Interviewer: What chemical problem does this site on protein translation factor SUI1 homolog pose?

Designer: It mixes leucines and phenylalanines with lysines and acidic residues, across helices and loops. A binder has to cover the oily patches without stranding the charges beside them. All structures and outcomes here are computed, not measured.

Interviewer: The target sequence is: MPRIVNPLDEMLFKEVLKEQQRIRVYTERARYGKIKTIIEGIDEKEFDLEEIAKKLKAKLACGGTAKNGRIELQGDHRDRIKKLLAELGFSEDLIEVE

The starting nanobody, numbered sequentially along its chain, is: QVQLVESGGRLVQTGGSLRLSCAASGDLFRIIFRGWFRQAPGKEREFVAAIHVLPPRTYYADSVAGRFTISRDNAKNTVALQMNSLKPEDTAIYYCAARLVDSEGNDWDYWGQGTQVTVSS

Backbone model:
């Protein structure tokens, strides 16, 4: 029998894809003079942007949505977003906050 | 902190089915895997099934593949294990577990109390 490969070890190799995502974070004006934070660059073919948005909204206690390949969050969250994305496994070195 | 609570374990006949549930509470932000392990009397705890959160994917031990299905419900705070075609060798205490994004090695960070599954002949 070959060496037993722990399924967990195989699952951990899948985290490499997160480390390769190049992410931009910036703000846009929203209705009524409000600001929204845009997260762009996460490959929606590989990641469920709605799930990521749900996690970020809960942590930041804000509204938002995922559509058109982007995550949009109500408010200006540029001061926290890099750390939060890193806590989800994305590489800080590839996250540019503008 | 994360708390995990299993439910649904009981006595069933060989060939029967059973659904286990694991409720999670607390700060789930950094959880990247939810899963099930089991421990039969006199044996080491073994992996049963896991679900990876980002990207979504399921994993199964060879001994249960095709018979067990792990899933997350609509709330995403509950993970279930549907166990079909049960055999006496599936008898064990079943533990749900959760793993953080930055955990090292094969250890999981949070564990439930366990729920007993007994499969009679």
């Amino acid at each position: 029998m070959p060496r037993i490969v722990n399924p967990l070890d195989e699952m951990l190799f899948k985290e490499v894809l997160k480390e390769q995502q190049r992410i931009r974070v910036y703000t846009e004006r929203a209705r009524y003079g409000k600001i929204k934070t845009i997260i762009e660059g996460i490959d929606e073919k590989e990641f469920d942007l709605e799930e990521i948005a749900k996690k970020l909204k809960a942590k930041l206690a804000c509204g938002g949505t995922a559509k058109n390949g982007r995550i949009e969050l109500q408010g200006d969250h540029r001061d926290r977003i890099k750390k939060l994305l890193a806590e989800l496994g994305f590489s800080e070195d590839l996250i540019e906050v503008e | 902190q994360v708390q995990l609570v299993e439910s649904g374990g009981r006595l069933v006949q060989t060939g029967g089915s059973l659904r286990l549930s694991c409720a999670a509470s607390g700060d789930l932000f950094r959880i990247i895997f939810r899963g099930w392990f089991r421990q039969a009397p006199g044996k080491e705890r073994e992996f049963v099934a896991a679900i990876h959160v980002l990207p979504p994917r399921t994993y199964y031990a060879d001994s249960v593949a095709g018979r067990f299905t792990i899933s997350r419900d609509n709330a995403k705070n509950t993970v279930a294990l549907q166990m079909n075609s049960l055999k006496p060798e599936d008898t064990a205490i079943y533990y749900c577990a959760a793993r953080l994004v930055d955990s090292e090695g094969n250890d999981w960070d949070y564990w439930g109390q366990g729920t007993q599954v007994t499969v009679s002949s």

What does F29Y do in the binder's CDR1?

Designer: Predicted binding is weaker. The substitution adds a hydroxyl to the ring, but neither version has a reliable placement on the target, so contacts cannot explain the loss.

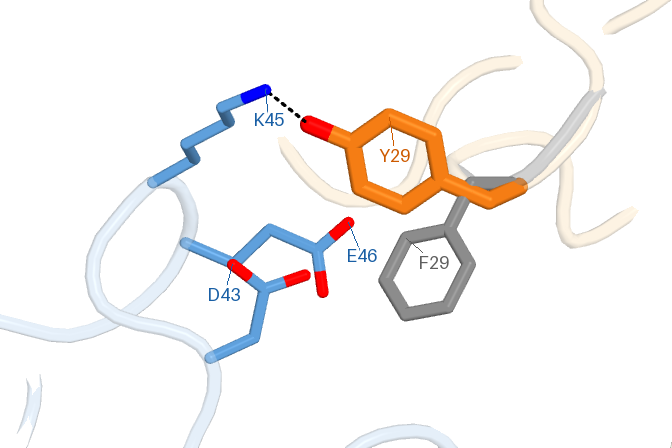
F29Y near target D43, K45 and E46, with the old binder overlaid on the new pose, the old side chain gray, the new one orange and target residues blue. The close-ups each come from a single predicted structure, whose polar contacts are dashed; the text counts only contacts that most of the models share.

Interviewer: And L54H, in CDR2?

Designer: It is a poorer predicted binder than the starting sequence. A polar ring replaces an oily side chain, and the binding position remains uncertain.

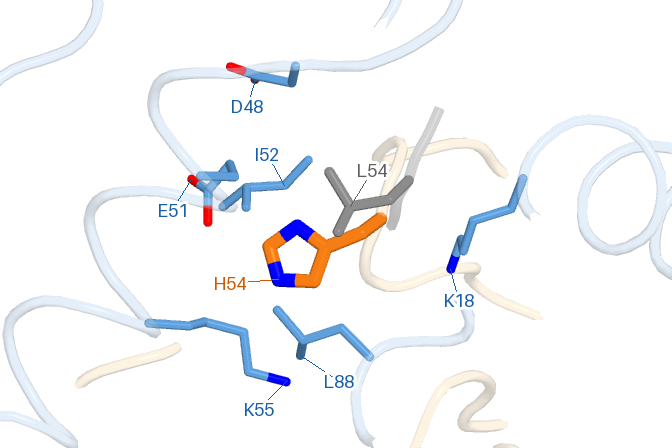
L54H with target D48, E51, I52, K55 and L88.

Interviewer: What about I31D+L54H?

Designer: The pair underperforms in silico. Both substitutions trade hydrocarbon for polar groups, and there are no dependable contacts to interpret.

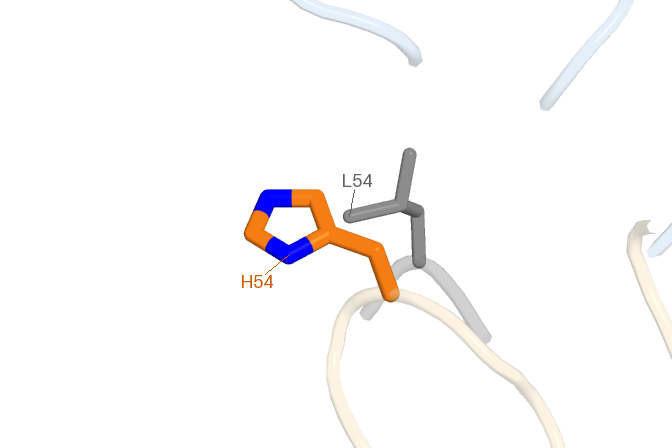
L54H, with the old binder overlaid on the new pose and no target residue close enough to draw.

Interviewer: How does R30H+I32R fare in CDR1?

Designer: Predicted affinity falls. In effect, the positive charge moves two places along the loop, again without a settled complex. The starting design remains the parent sequence.

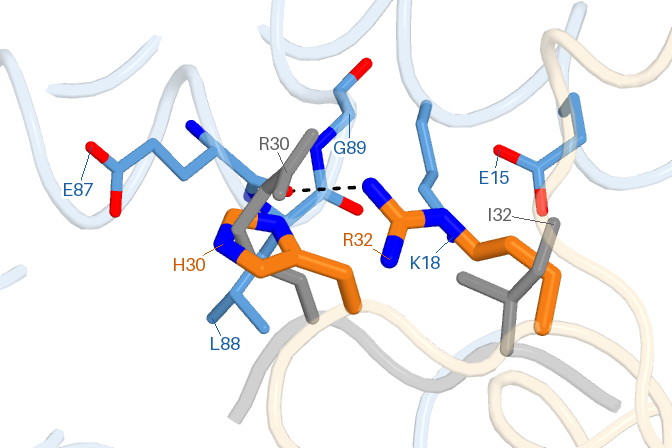
R30H+I32R with target E15, K18, E87, L88 and G89.

Interviewer: What happens with P55L in CDR2?

Designer: Predicted binding is far stronger, and this becomes the parent sequence. The nanobody now has a defined position, with its L55 against target F13 and F47. Leucine plausibly reaches those rings better than proline, and removing proline's backbone constraint may also let the loop adapt.

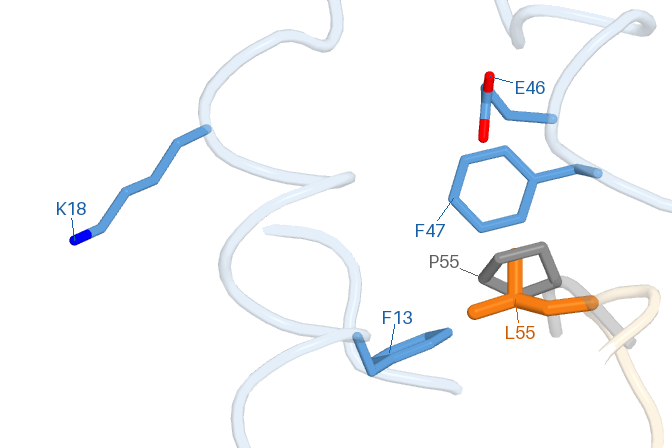
P55L with target F13, K18, E46 and F47.

Interviewer: What about F29G+V53I, one in each of those loops?

Designer: This variant is a far poorer predicted binder and loses the defined position. In the parent sequence, binder F29 lies against target K55, L56, K59, L84, E87 and L88, with a backbone hydrogen bond to K55, while binder V53 contacts target E51. Glycine removes a ring that covers both leucines and lysine stems. That is a likely cause, though V53I could contribute.

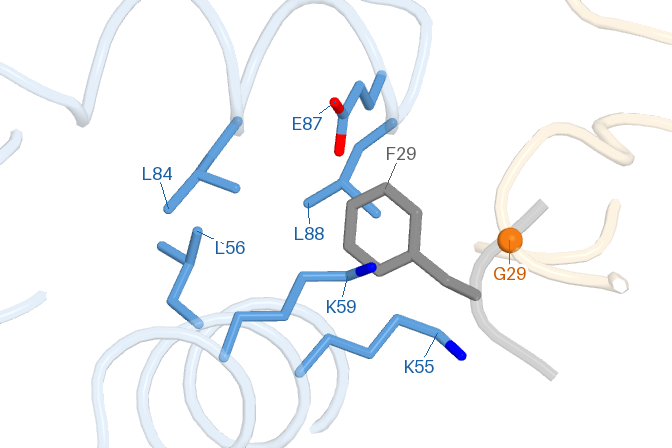
F29G with target K55, L56, K59, L84, E87 and L88.

Interviewer: And L54I?

Designer: Predicted affinity rises, so it is carried forward. Both residues form a backbone-to-backbone hydrogen bond with target D48 and touch K55, but isoleucine exchanges contact with target E51 for I52 and F90. Its earlier branching seems to suit that hydrophobic patch. Elsewhere, binder R72 gains a salt bridge to target E51, and binder F37 leaves target I4.

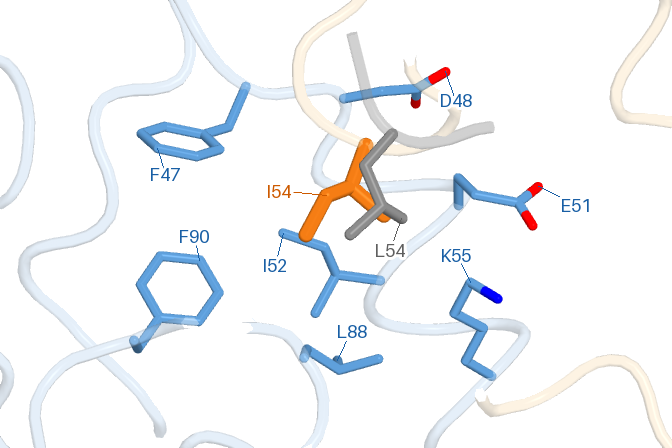
L54I with target F47, D48, E51, I52, K55, L88 and F90.

Interviewer: What comes of F33M+P56F?

Designer: The pair outperforms the parent sequence in silico and replaces it. Binder position 33 contacts target L8 either way. In CDR2, P56 only grazes target E46 and D48, whereas F56 rests against E46, F47 and D48 and bonds backbone to backbone with E46. Phenylalanine offers a broad face and the amide hydrogen that proline lacks, which may explain the gain, although M33's share is unknown. Binder L55 loses contact with target E46, and binder R72 loses its bridge to E51.

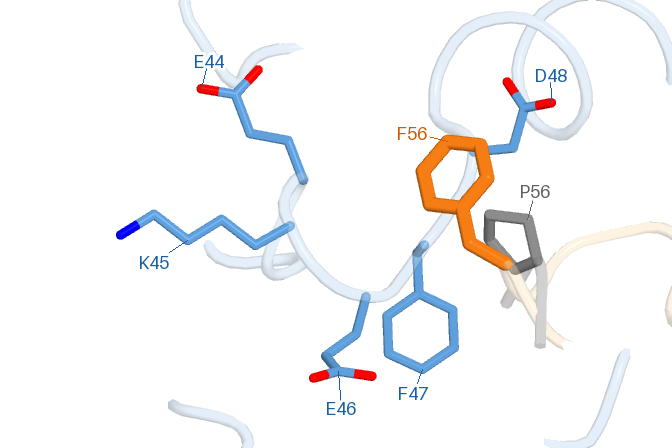
P56F with target E44, K45, E46, F47 and D48.

Interviewer: What does L28M do in CDR1?

Designer: Predicted affinity is essentially unchanged, and leucine stays. Both residues hydrogen-bond to target K55 through the backbone, which probably makes this side-chain exchange unimportant.

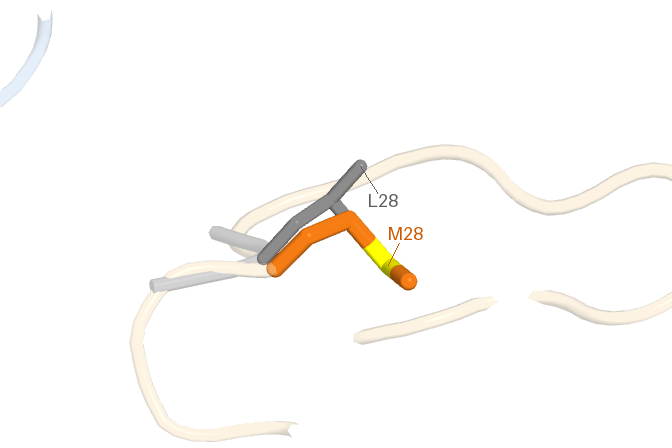
L28M, with no target residue close enough to draw.

Interviewer: And R30L+I31V, further along that loop?

Designer: It is a better predicted binder and becomes the parent sequence. Binder position 30 still only brushes target K55 and E87, and position 31 keeps its backbone hydrogen bond to K55. Binder I54 gains contact with target E51. Removing a positive charge near a lysine might help, but the contacts say little about why, or which substitution matters.

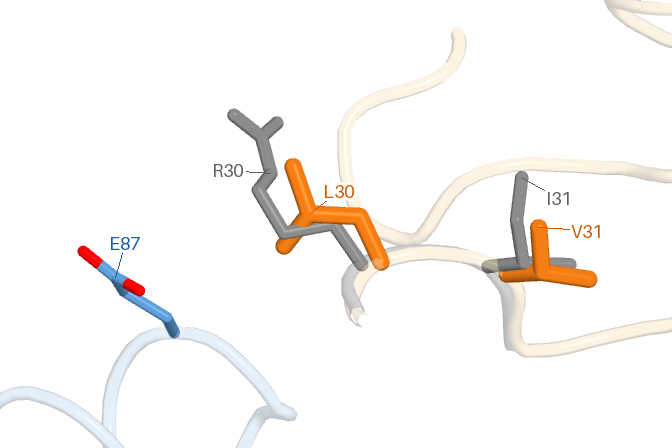
R30L+I31V with target E87.

Interviewer: What about I54K+Y59W in CDR2?

Designer: Predicted binding is much weaker, with no reliable placement left. In the parent sequence, binder I54 nestles among target F13, E51, I52 and K55, and binder Y59 touches target L12. Lysine would bring a charge into a partly oily spot beside another lysine, while tryptophan needs more room than tyrosine. Either could be responsible.

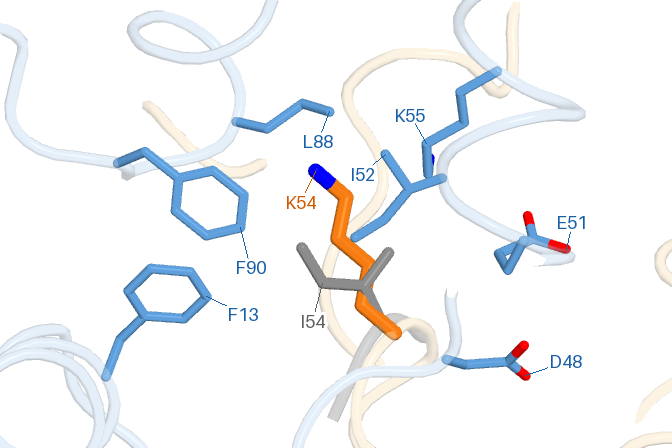
I54K overlaid on the earlier design's pose, with target F13, D48, E51, I52, K55, L88 and F90.

Interviewer: How does F29V+R57E fare?

Designer: Predicted affinity falls sharply, and the nanobody shifts. Binder V29 keeps the backbone bond to target K55, but lies against K54 instead of the broad patch around L84 and L88. In CDR2, the salt bridge from R57 to target E46 disappears, and E57 merely skims target V16. Binder I54 and L55 both leave target F13, with I54 meeting F90, and binder N74 stops resting on target E51. The smaller side chain and the reversed charge are both plausible causes.

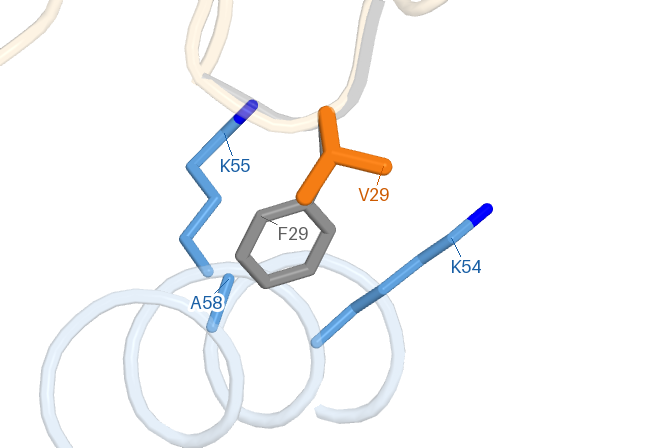
F29V with target K54, K55 and A58, the old binder overlaid on the new pose.

Interviewer: And W108N, in CDR3?

Designer: It underperforms badly in silico, and the placement becomes uncertain. Binder W108 has no persistent contact with the target, so the interface doesn't explain this. The tryptophan may support the nanobody's own loop structure.

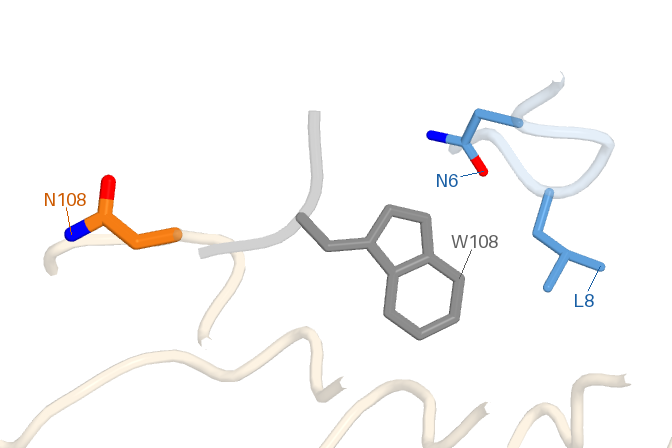
W108N overlaid on the earlier design's pose, with target N6 and L8.

Interviewer: What happens with L28V+I54Q?

Designer: The result is a much poorer predicted binder, again without a defined position. Binder L28 had contributed a backbone bond to target K55, and I54 both hydrophobic contact and a backbone bond to target D48. Glutamine's polar amide probably suits that spot poorly, in line with the histidine and lysine variants, but valine could also disturb CDR1.

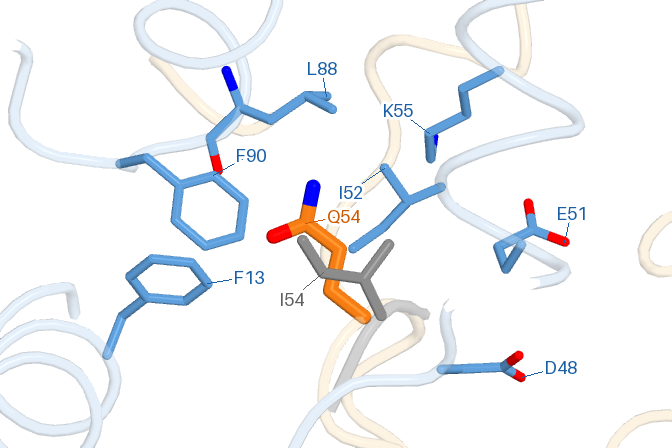
I54Q overlaid on the earlier design's pose, with target F13, D48, E51, I52, K55, L88 and F90.

Interviewer: What about V53A in CDR2?

Designer: Predicted binding is about as strong as before, and valine stays. Binder V53 rests on target E51, while alanine only lightly meets E51 and K55. That contact with a charged residue appears to contribute little.

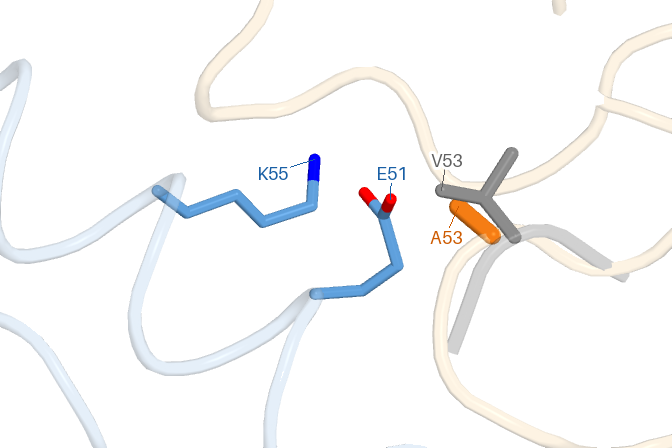
V53A with target E51 and K55.

Interviewer: And M33V+L55V?

Designer: It performs about equally in silico, so the parent sequence is kept. Binder V55 retains target V16 and F47 but loses F13. Meanwhile V33 picks up target F13, where M33 by now has no lasting target contact. One hydrophobic contact may compensate for the other.

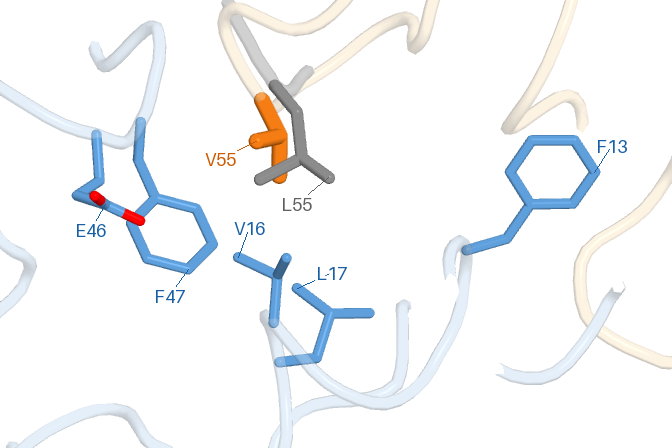
L55V with target F13, V16, L17, E46 and F47.

Interviewer: Which design is best overall?

Designer: The one carrying R30L+I31V+F33M+L54I+P55L+P56F. It is a far better predicted binder than the start, with a confidently modelled interface.

Its sequence is: QVQLVESGGRLVQTGGSLRLSCAASGDLFLVIMRGWFRQAPGKEREFVAAIHVILFRTYYADSVAGRFTISRDNAKNTVALQMNSLKPEDTAIYYCAARLVDSEGNDWDYWGQGTQVTVSS

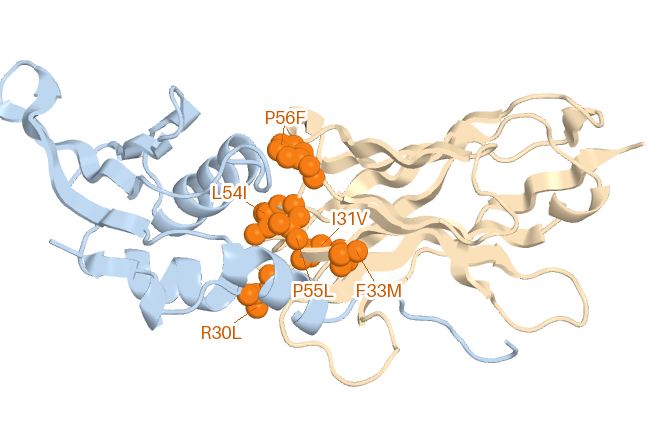
The final complex, with the target pale blue, the binder pale orange and side chains that differ from the start as orange spheres.

Interviewer: So what does this target want from a binder?

Designer: The predictions favor a hydrophobic stretch in CDR2: isoleucine at 54 against target F13 and I52, an aliphatic residue at 55 against V16 and F47, and phenylalanine at 56 along target residues 45 to 48. Backbone hydrogen bonds to target D48 and E46 secure that stretch. In CDR1, they favor F29 over target L84 and L88, with the binder's backbone at 28, 29 and 31 bonding to target K55.

Around this core, binder R57 and R72 pair with target E46 and D48, and framework N74 and N77 add hydrogen bonds. Binder H52, Y59 and V101 cover target F13, L12 and L88, respectively.

The predictions argue against proline at binder position 55, polar residues at 54, and replacing W108 with asparagine. They also caution against shrinking F29, making 57 acidic or keeping proline at 56, although that evidence comes from paired substitutions. Methionine at 28 and alanine at 53 appear to be tolerated.